Designing a small helical binder against a PIN domain protein

The target was a PIN domain-containing protein from Rhizobiaceae. Its site was a mostly helical surface, edged by loops and mixing hydrophobic patches with many arginines. The starting binder was a miniprotein of 66 residues. All structures and all judgments of binding below were computed, and none was measured in an experiment.

Target sequence: MSLGYLLDTCVLSETSRRNPHPAVVRFIETAENLMLPIAVVMEFQMGITEISHKDPVRAVRLSAWYQRLSASGLPVIDTTKEVAEVWGVLAADPRLKNLFVANARAQRPRAGQDLHIAAVALVHRVAIATMNVKDFTLIDRFYPLPGIYNPMEDQWHARMEPLLIPGTQVA

Starting binder: QRRLALRLKYDPDEYREVANRKYGGTKNPEAIFQAVLARDASDDDDDDYFLRFFNPDGRSYRDLNR

Predicted complex (target, then binder):
């Protein structure tokens, strides 16, 4: 039984670009058991809502992309009580405090989304697919994650068995 | 197996439908739709907003090199 993949925001949003990286396209088109965490749904809607006031042209493009994503049948993994409990454990850990406290220099602070995604991964025993590996690597140090995979690099940054998709490798 | 359809350029009818739905009461959705088609034909990389918006430090993850 192969592990599934939780898709971080950056992996899916790559497909909204006009010239998406071909390795990410191959991953999305060929990998099995892809899942969308509910926190990523919130991030997409937040971004589309903001740009709707600033740049209607981009808003239409991203809304059309999000409409297609929503129609794709990609499973959305909701917050359950068990996920919320694990999320609370992660959020209370002072070694992870920078991930919970918004980065004031970011255009849109991520207030705990990485911790929520990690909690889902721990409860559901699935890998995280992300190009922003640093934050999940920090979590993995203290709460071993099932896997951290960067599809742009075709590289595992944490423990994973071989997958059905090409380019899976153990460092 | 479920696969996400990846489209770099969306169907014009889809763009028009979305423009009408989002802007039909407050802006000129036909002008917005025409601008979407014109930008879709250009070489401009118009995704910096979206990607910078989701990255904590506002930089593209494509610029990571070490």
């Amino acid at each position: 039984m192969s592990l599934g993949y939780l898709l971080d925001t950056c992996v899916l949003s790559e497909t909204s670009r006009r010239n998406p990286h071909p390795a990410v396209v191959r991953f999305i088109e060929t990998a099995e058991n892809l899942m969308l965490p509910i926190a990523v749904v919130m991030e997409f809607q937040m971004g589309i809502t903001e740009i709707s006031h600033k740049d209607p042209v981009r808003a239409v493009r991203l809304s059309a992309w999000y409409q297609r994503l929503s129609a794709s049948g990609l499973p959305v993994i909701d917050t359950t009580k068990e996920v919320a409990e694990v999320w609370g454990v992660l959020a209370a850990d002072p070694r992870l405090k920078n991930l919970f406290v918004a980065n004031a220099r970011a255009q849109r602070p991520r207030a705990g989304q990485d911790l929520h995604i990690a909690a889902v991964a721990l409860v559901h025993r699935v890998a995280i697919a992300t190009m922003n590996v640093k934050d999940f690597t920090l979590i993995d140090r203290f709460y071993p994650l099932p896997g951290i995979y960067n599809p742009m690099e075709d590289q595992w940054h944490a423990r994973m068995e071989p997958l059905l998709i090409p380019g899976t490798q153990v460092a | 197996q479920r696969r996400l359809a990846l489209r770099l350029k969306y169907d014009p009818d889809e763009y028009r439908e979305v423009a009408n739905r989002k802007y039909g009461g407050t802006k000129n959705p036909e002008a917005i739709f025409q601008a979407v088609l014109a930008r879709d034909a250009s070489d401009d990389d118009d995704d910096d907003y979206f990607l910078r918006f989701f990255n904590p430090d506002g930089r593209s993850y494509r610029d990571l090199n070490r």

Each design was made from the best one so far, the incumbent, and compared with it. Substitutions came in groups, so no outcome could be assigned to one alone. Residues belong to the binder unless identified as the target's.

The first design had arginine in place of Gln1 and glycine in place of Ala19, and it was predicted to bind far worse. No reliable pose emerged. Gln1 had only grazed the target, whereas Ala19, in the second helix, had rested on the target's Val60. Glycine removes that methyl group and tends to loosen helices, making it the likelier culprit.

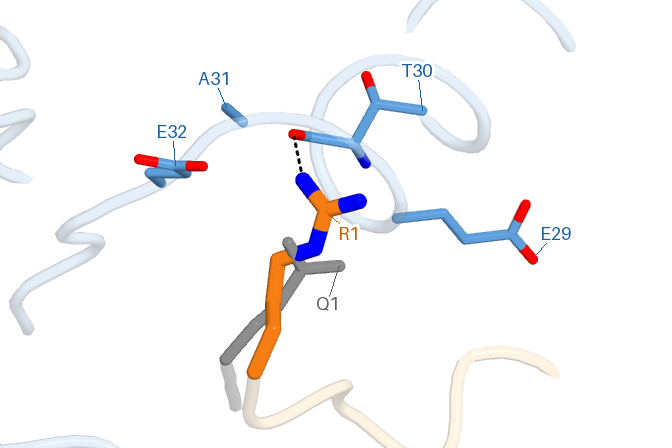
Arginine in place of Gln1 near the target's Glu29 and Thr30, with the old side chain gray, the new one orange and target residues blue. Throughout, dashed lines are the polar contacts of just the one model drawn; the text goes by what most predictions agree on, which may be fewer bonds.

With glutamine in place of Tyr23, lysine in place of Asp40 and glutamine in place of Asp46, predicted affinity fell steeply, and the binder could not be placed with confidence. Tyr23 had covered the target's Pro56 and Val60 and hydrogen-bonded to its Ser52 backbone. Asp40 had formed a salt bridge with the target's Arg61, which lysine would be expected to repel, and Asp46 had made a backbone hydrogen bond to the target's Arg58.

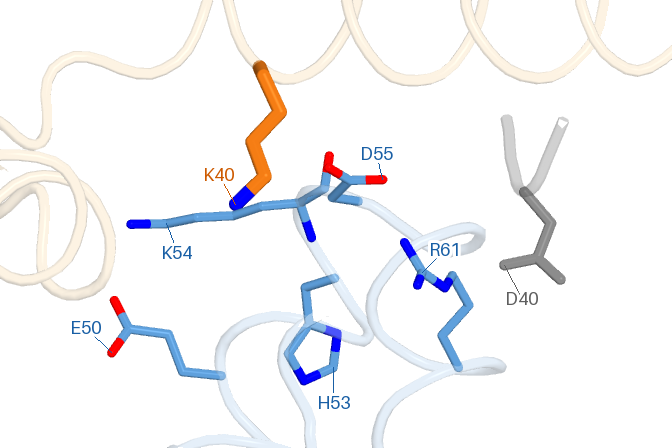
Lysine in place of Asp40, overlaid on the earlier pose, with the target's Asp55 and Arg61.

Aspartate in place of Arg7 and glutamate in place of Asp46 left predicted affinity about level. The new acids formed salt bridges with the target's Arg68 and Arg58, respectively, but Leu51 and Phe54 lost some packing, perhaps cancelling the benefit. The starting binder remained the incumbent.

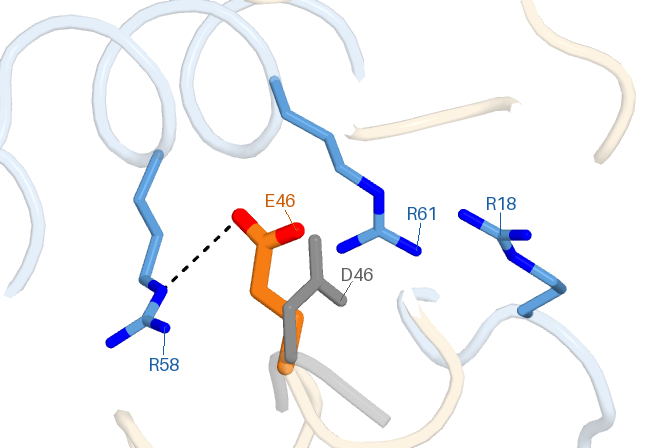
Glutamate in place of Asp46, with the target's Arg18, Arg58 and Arg61.

The next design put proline in place of Tyr10, glutamate in place of Val18 and tyrosine in place of Asn55, and the modelled interface improved. Pro10 kept the old contact with the target's Trp65 and added its Ala64; proline may also have stiffened the loop before the second helix. Glu18 gave up valine's contact with the target's Val60 but hydrogen-bonded to its Ser63. Tyr55, like the asparagine, bonded to the target's Asn132. All three were carried forward in the new incumbent.

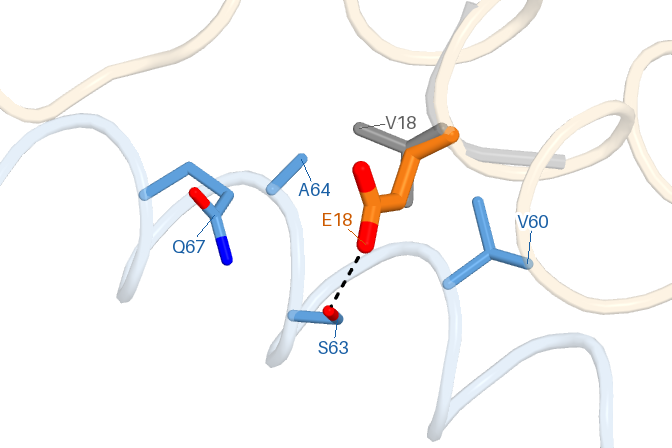
Glutamate in place of Val18, with the target's Val60, Ser63, Ala64 and Gln67.

Phenylalanine in place of Leu8, isoleucine in place of Tyr15 and tyrosine in place of Ala19 sent predicted affinity sharply down, leaving no trustworthy pose. Leu8 had nestled among the target's Thr15, Arg68 and Leu69, while Tyr15 and Ala19 had lain along the target helix bearing Val60, Arg61 and Ala64. Such different shapes may have disrupted a close fit.

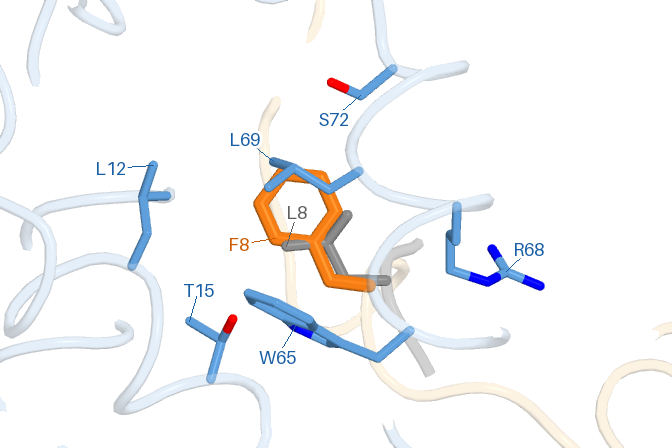
Phenylalanine in place of Leu8, with the target's Thr15, Trp65, Arg68 and Leu69.

A design with lysine in place of Gln1, tyrosine in place of Leu8 and tryptophan in place of Arg62 was predicted to bind worse. None of the new residues held a stable contact. Leucine's packing vanished, as did the salt bridge from Arg62 to the target's Glu14. Both rings tried at position 8 thus appeared in poorer designs, suggesting that leucine suited the space better.

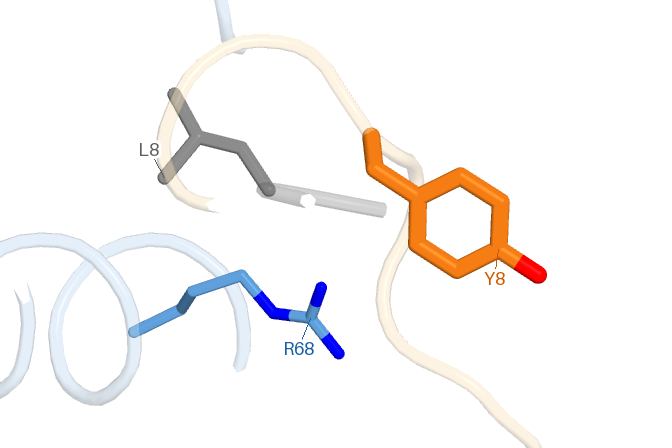
Tyrosine in place of Leu8 near the target's Arg68, with the old binder overlaid on the new pose.

Given glutamine in place of Glu14, histidine in place of Tyr15 and tyrosine in place of Arg21, the modelled interface deteriorated severely, and the pose became uncertain. Arg21 had been marginal. The more probable costs were the salt bridge from Glu14 to the target's Arg68 and the broad ring of Tyr15 against its Arg61 and Ala64.

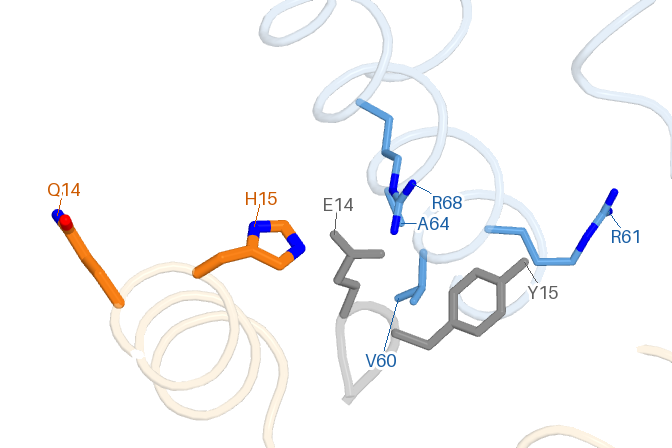
Histidine in place of Tyr15 and glutamine in place of Glu14, overlaid on the earlier pose, with the target's Arg61, Ala64 and Arg68.

Phenylalanine in place of Ile32, tryptophan in place of Asp40 and leucine in place of Phe54 also brought a large decrease in predicted affinity. With no dependable pose, only the old contacts offered clues. Ile32, in the third helix, had fitted against the target's Pro56, Val57 and Val60, and Asp40 had lain loosely near its arginines. Phe54, in the fourth helix, had touched the target's Glu43, Met46 and Arg110, a spread that leucine might not cover.

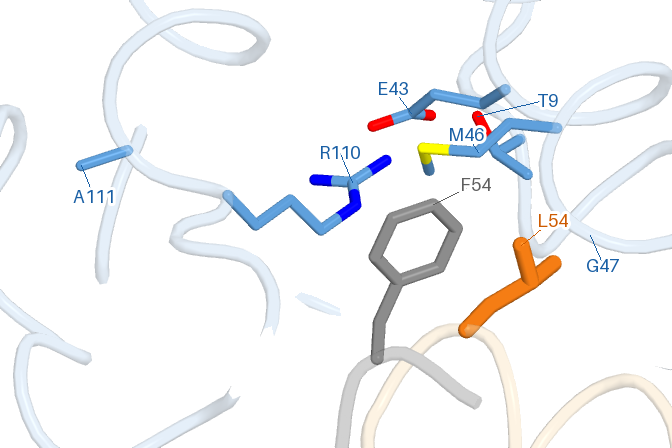
Leucine in place of Phe54, with the target's Thr9, Glu43, Met46 and Arg110.

With alanine in place of Lys9 and leucine in place of Asp57, predicted affinity fell. Neither loop position engaged the target much before or after, so local contacts did not explain the result. Elsewhere, Asp45 lost a salt bridge to the target's Arg17, and Tyr49 lost part of its hold.

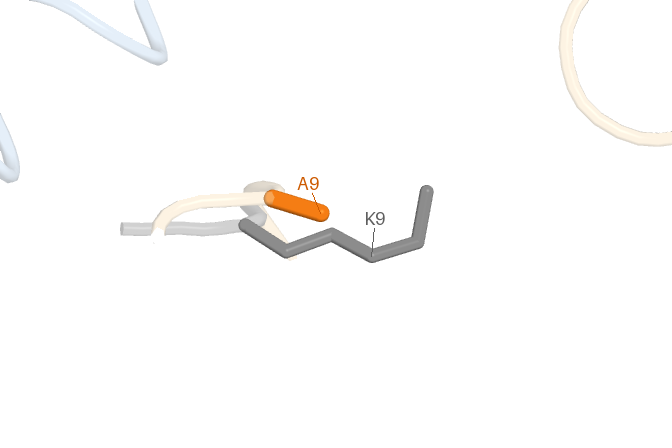
Alanine in place of Lys9, with no target residue near enough to be drawn.

Histidine in place of Glu14 and glutamine in place of Phe53 made little difference to predicted binding, and the incumbent stayed. His14 exchanged the salt bridge to the target's Arg68 for a hydrogen bond and packing. Gln53 lost the target's Met46 but hydrogen-bonded to its Glu50. Both positions apparently tolerated a polar alternative that kept a partner.

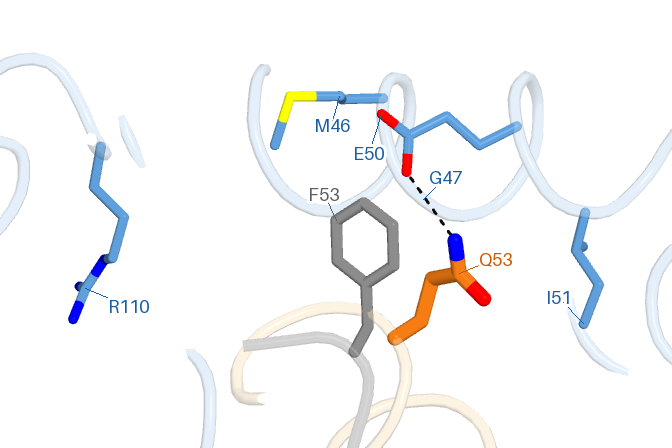
Glutamine in place of Phe53, with the target's Met46, Gly47 and Glu50.

After lysine in place of Arg21, valine in place of Ile32 and tyrosine in place of Arg39, the modelled interface was again about as good as the incumbent's. Tyr39 removed a positive charge near the target's Arg58 and lay against its Arg18, Val57 and Arg61. The shorter Val32 no longer reached the target's Val57, and Lys21 remained peripheral. Gains and losses may have balanced, and none was kept.

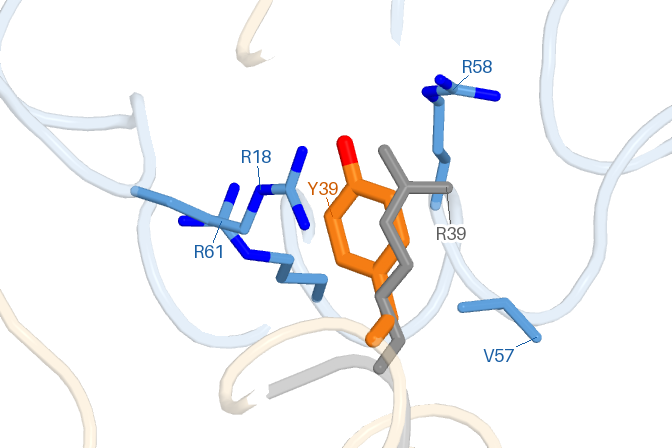
Tyrosine in place of Arg39, with the target's Arg18, Val57, Arg58 and Arg61.

Alanine in place of Pro10, phenylalanine in place of Glu14 and arginine in place of Lys27 gave a design predicted to bind much worse. Ala10 lost proline's seat on the target's Ala64 and Trp65, and Arg27 only brushed its Pro56. Phe14 found the target's Ala64 and Gln67 but, unlike glutamate or histidine, made no polar bond to its Arg68.

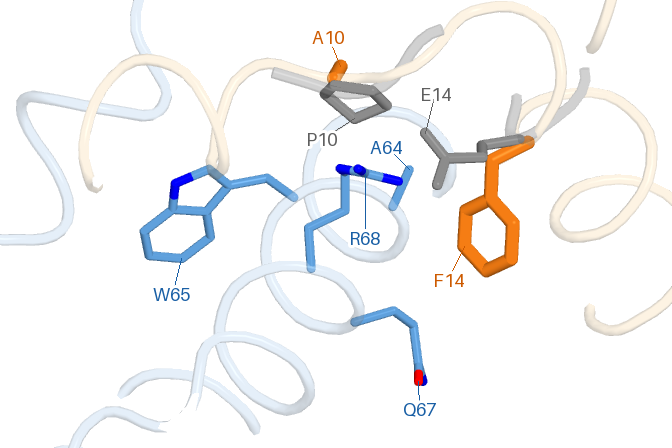
Phenylalanine in place of Glu14 and alanine in place of Pro10, with the target's Ala64, Trp65, Gln67 and Arg68.

With methionine in place of Lys22 and asparagine in place of Asp48, predicted affinity rose. Lysine had leaned on the target's Ser63, and methionine extended that contact to its Ala59 and Val60, a nonpolar patch suited to an uncharged chain. Asp48 had hardly engaged, whereas Asn48 hydrogen-bonded to the target's Ser13 and Glu14. An amide can donate to a carboxylate that aspartate would repel. Although Tyr61 and Arg62 lost their bonds to that same glutamate, this design became the incumbent.

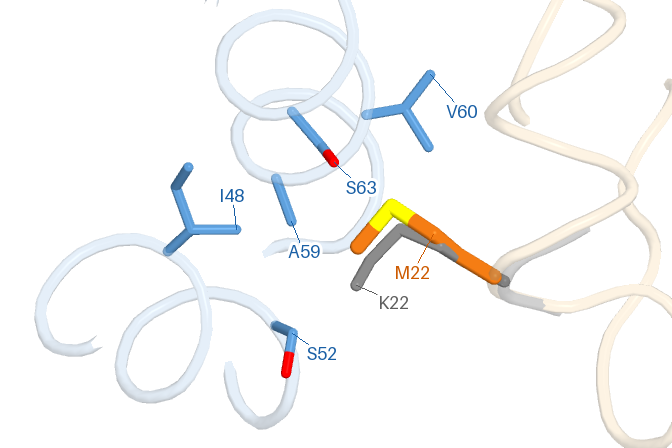
Methionine in place of Lys22, with the target's Ala59, Val60 and Ser63.

Tryptophan in place of Tyr15, methionine in place of Ala19 and tyrosine in place of Lys27 made the modelled interface deteriorate greatly. Trp15 kept the target's Arg61 but lost its Ala64, Met19 gained no new partner, and Tyr27 left the target's Pro56. Ile32 and Ala35 also lost packing, as though the added bulk had pushed the third helix away.

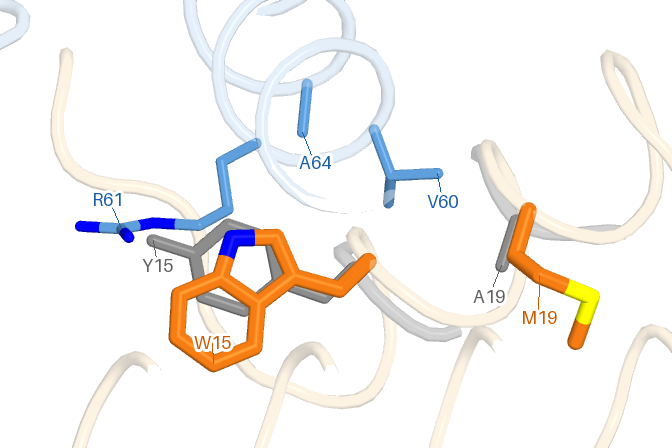
Tryptophan in place of Tyr15 and methionine in place of Ala19, with the target's Val60, Arg61 and Ala64.

The following design had tyrosine in place of Arg7, glycine in place of Asp43 and phenylalanine in place of Tyr49, and predicted affinity increased. Tyr7 retained the backbone hydrogen bond to the target's Arg68 and added packing against that residue, Ala71 and Ser72. Phe49 kept tyrosine's contacts with the target's Gly47, Ile51, Arg58 and Leu62, suggesting that the lost hydroxyl bond was dispensable. Gly43 remained at the margin but may have let its loop relax. All three passed into the new incumbent.

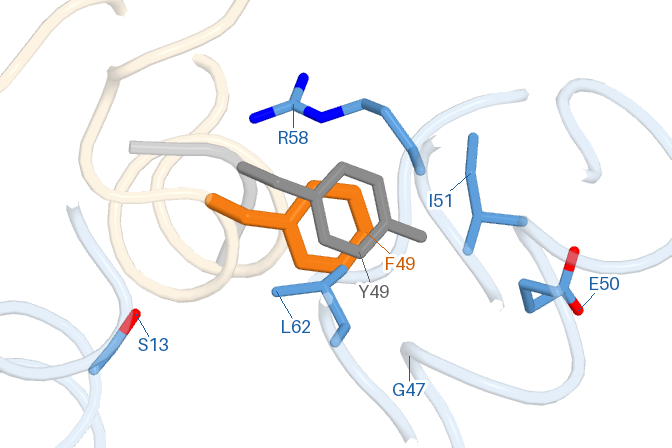
Phenylalanine in place of Tyr49, with the target's Gly47, Ile51, Arg58 and Leu62.

Phenylalanine in place of Tyr7, methionine in place of Arg52 and histidine in place of Phe54 lowered predicted affinity. Phe7 moved from the target's Arg68 to its Thr15, Val25 and Ile28, and Met52 gained contacts that arginine had lacked. His54 hydrogen-bonded to the target's Glu43 but surrendered extensive packing, including that on its Thr9, Met46 and Pro109, which plausibly outweighed the gains.

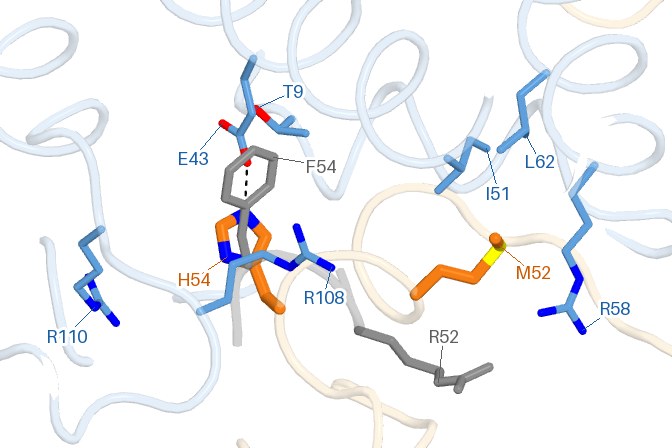
Histidine in place of Phe54 and methionine in place of Arg52, with the target's Thr9, Glu43, Ile51 and Leu62.

With threonine in place of Arg2, aspartate in place of Glu18 and serine in place of Asp40, the binder was predicted to bind worse. Asp18 preserved glutamate's contacts, so the cost probably lay elsewhere. Thr2 lost arginine's hydrogen bonds to the target backbone at Ile28 and Ala31, and Ser40 lost both the salt bridge to the target's Arg61 and the grip on its Arg18.

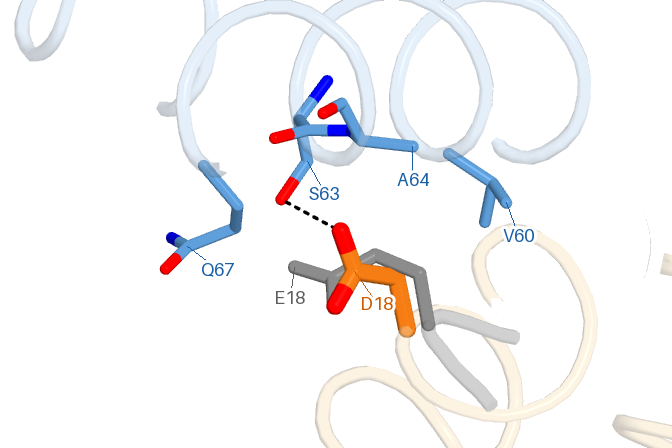
Aspartate in place of Glu18, with the target's Val60, Ser63, Ala64 and Gln67.

Proline in place of Lys9, glutamate in place of Asp40 and glutamine in place of Phe54 produced a steep fall in predicted affinity. The pose shifted, and Pro9 lost lysine's hydrogen bond to the target's Arg18 backbone. Glu40 formed salt bridges with the target's Arg18 and Arg61, but Gln54 traded phenylalanine's wide footprint for the target's Cys10 alone. Charge pairing seemed unable to make up for those losses.

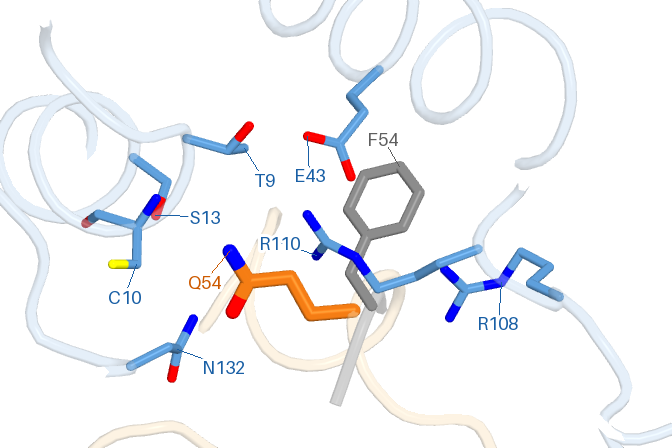
Glutamine in place of Phe54, with the target's Thr9, Cys10, Glu43 and Arg110.

With serine in place of Asp46, isoleucine in place of Arg52 and phenylalanine in place of Tyr55, the modelled interface deteriorated. Ser46 bonded to the target's Arg58 but abandoned aspartate's network along the target loop from Arg17 to Asn19. Ile52 gained packing on the target's Arg58. Phe55 lost tyrosine's hydrogen bonds and packing with the target's Arg110 and Asn132, suggesting that a hydroxyl mattered on this polar surface.

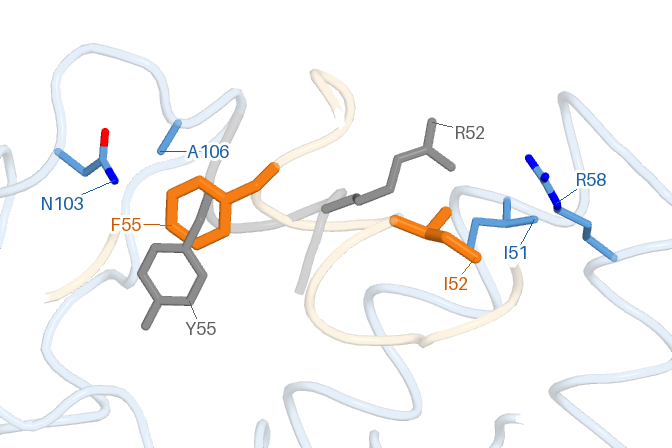
Phenylalanine in place of Tyr55 and isoleucine in place of Arg52, with the target's Ile51 and Arg58 and the old binder overlaid on the new pose.

The best design overall was therefore the one that introduced Tyr7, Gly43 and Phe49, having inherited Pro10, Glu18, Tyr55, Met22 and Asn48. It was predicted to bind far better than the starting binder, with a confidently modelled interface.

Final binder: QRRLALYLKPDPDEYREEANRMYGGTKNPEAIFQAVLARDASGDDDDNFFLRFFYPDGRSYRDLNR

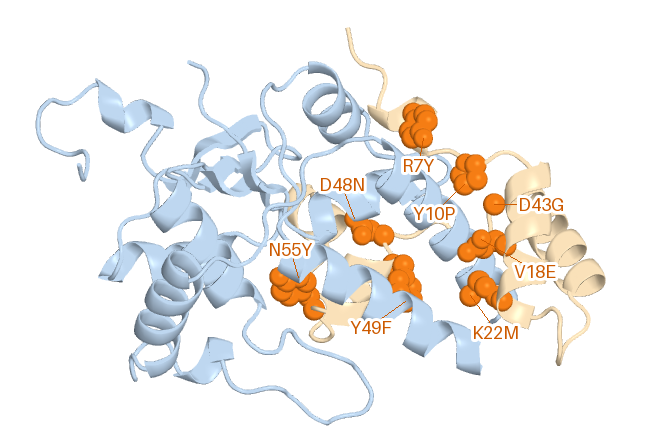
The whole final complex, with the target pale blue, the binder pale orange and side chains that differ from the start shown as orange spheres.

Taken together, the predictions favored a close, largely nonpolar fit along the target helix from Pro56 to Leu69, supplied by Leu8, Pro10, Tyr15, Ala19, Met22, Tyr23 and Ile32. They also favored Tyr7 beside the target's Arg68, and phenylalanines at 49, 50 and 54 over the surface around its Thr9, Met46, Gly47 and Leu62. The preferred polar partners were acids at 40 and 46 near the target's arginines, glutamate or histidine at 14 for its Arg68, Glu18 for its Ser63, Asn48 for its Ser13 and Glu14, and Tyr55 for its Arg110 and Asn132. With the caution that every substitution was tested in company, the predictions argued against rings at 8, glycine or bulk at 19, replacing Tyr15 or Phe54, and giving up broad packing for an isolated polar bond.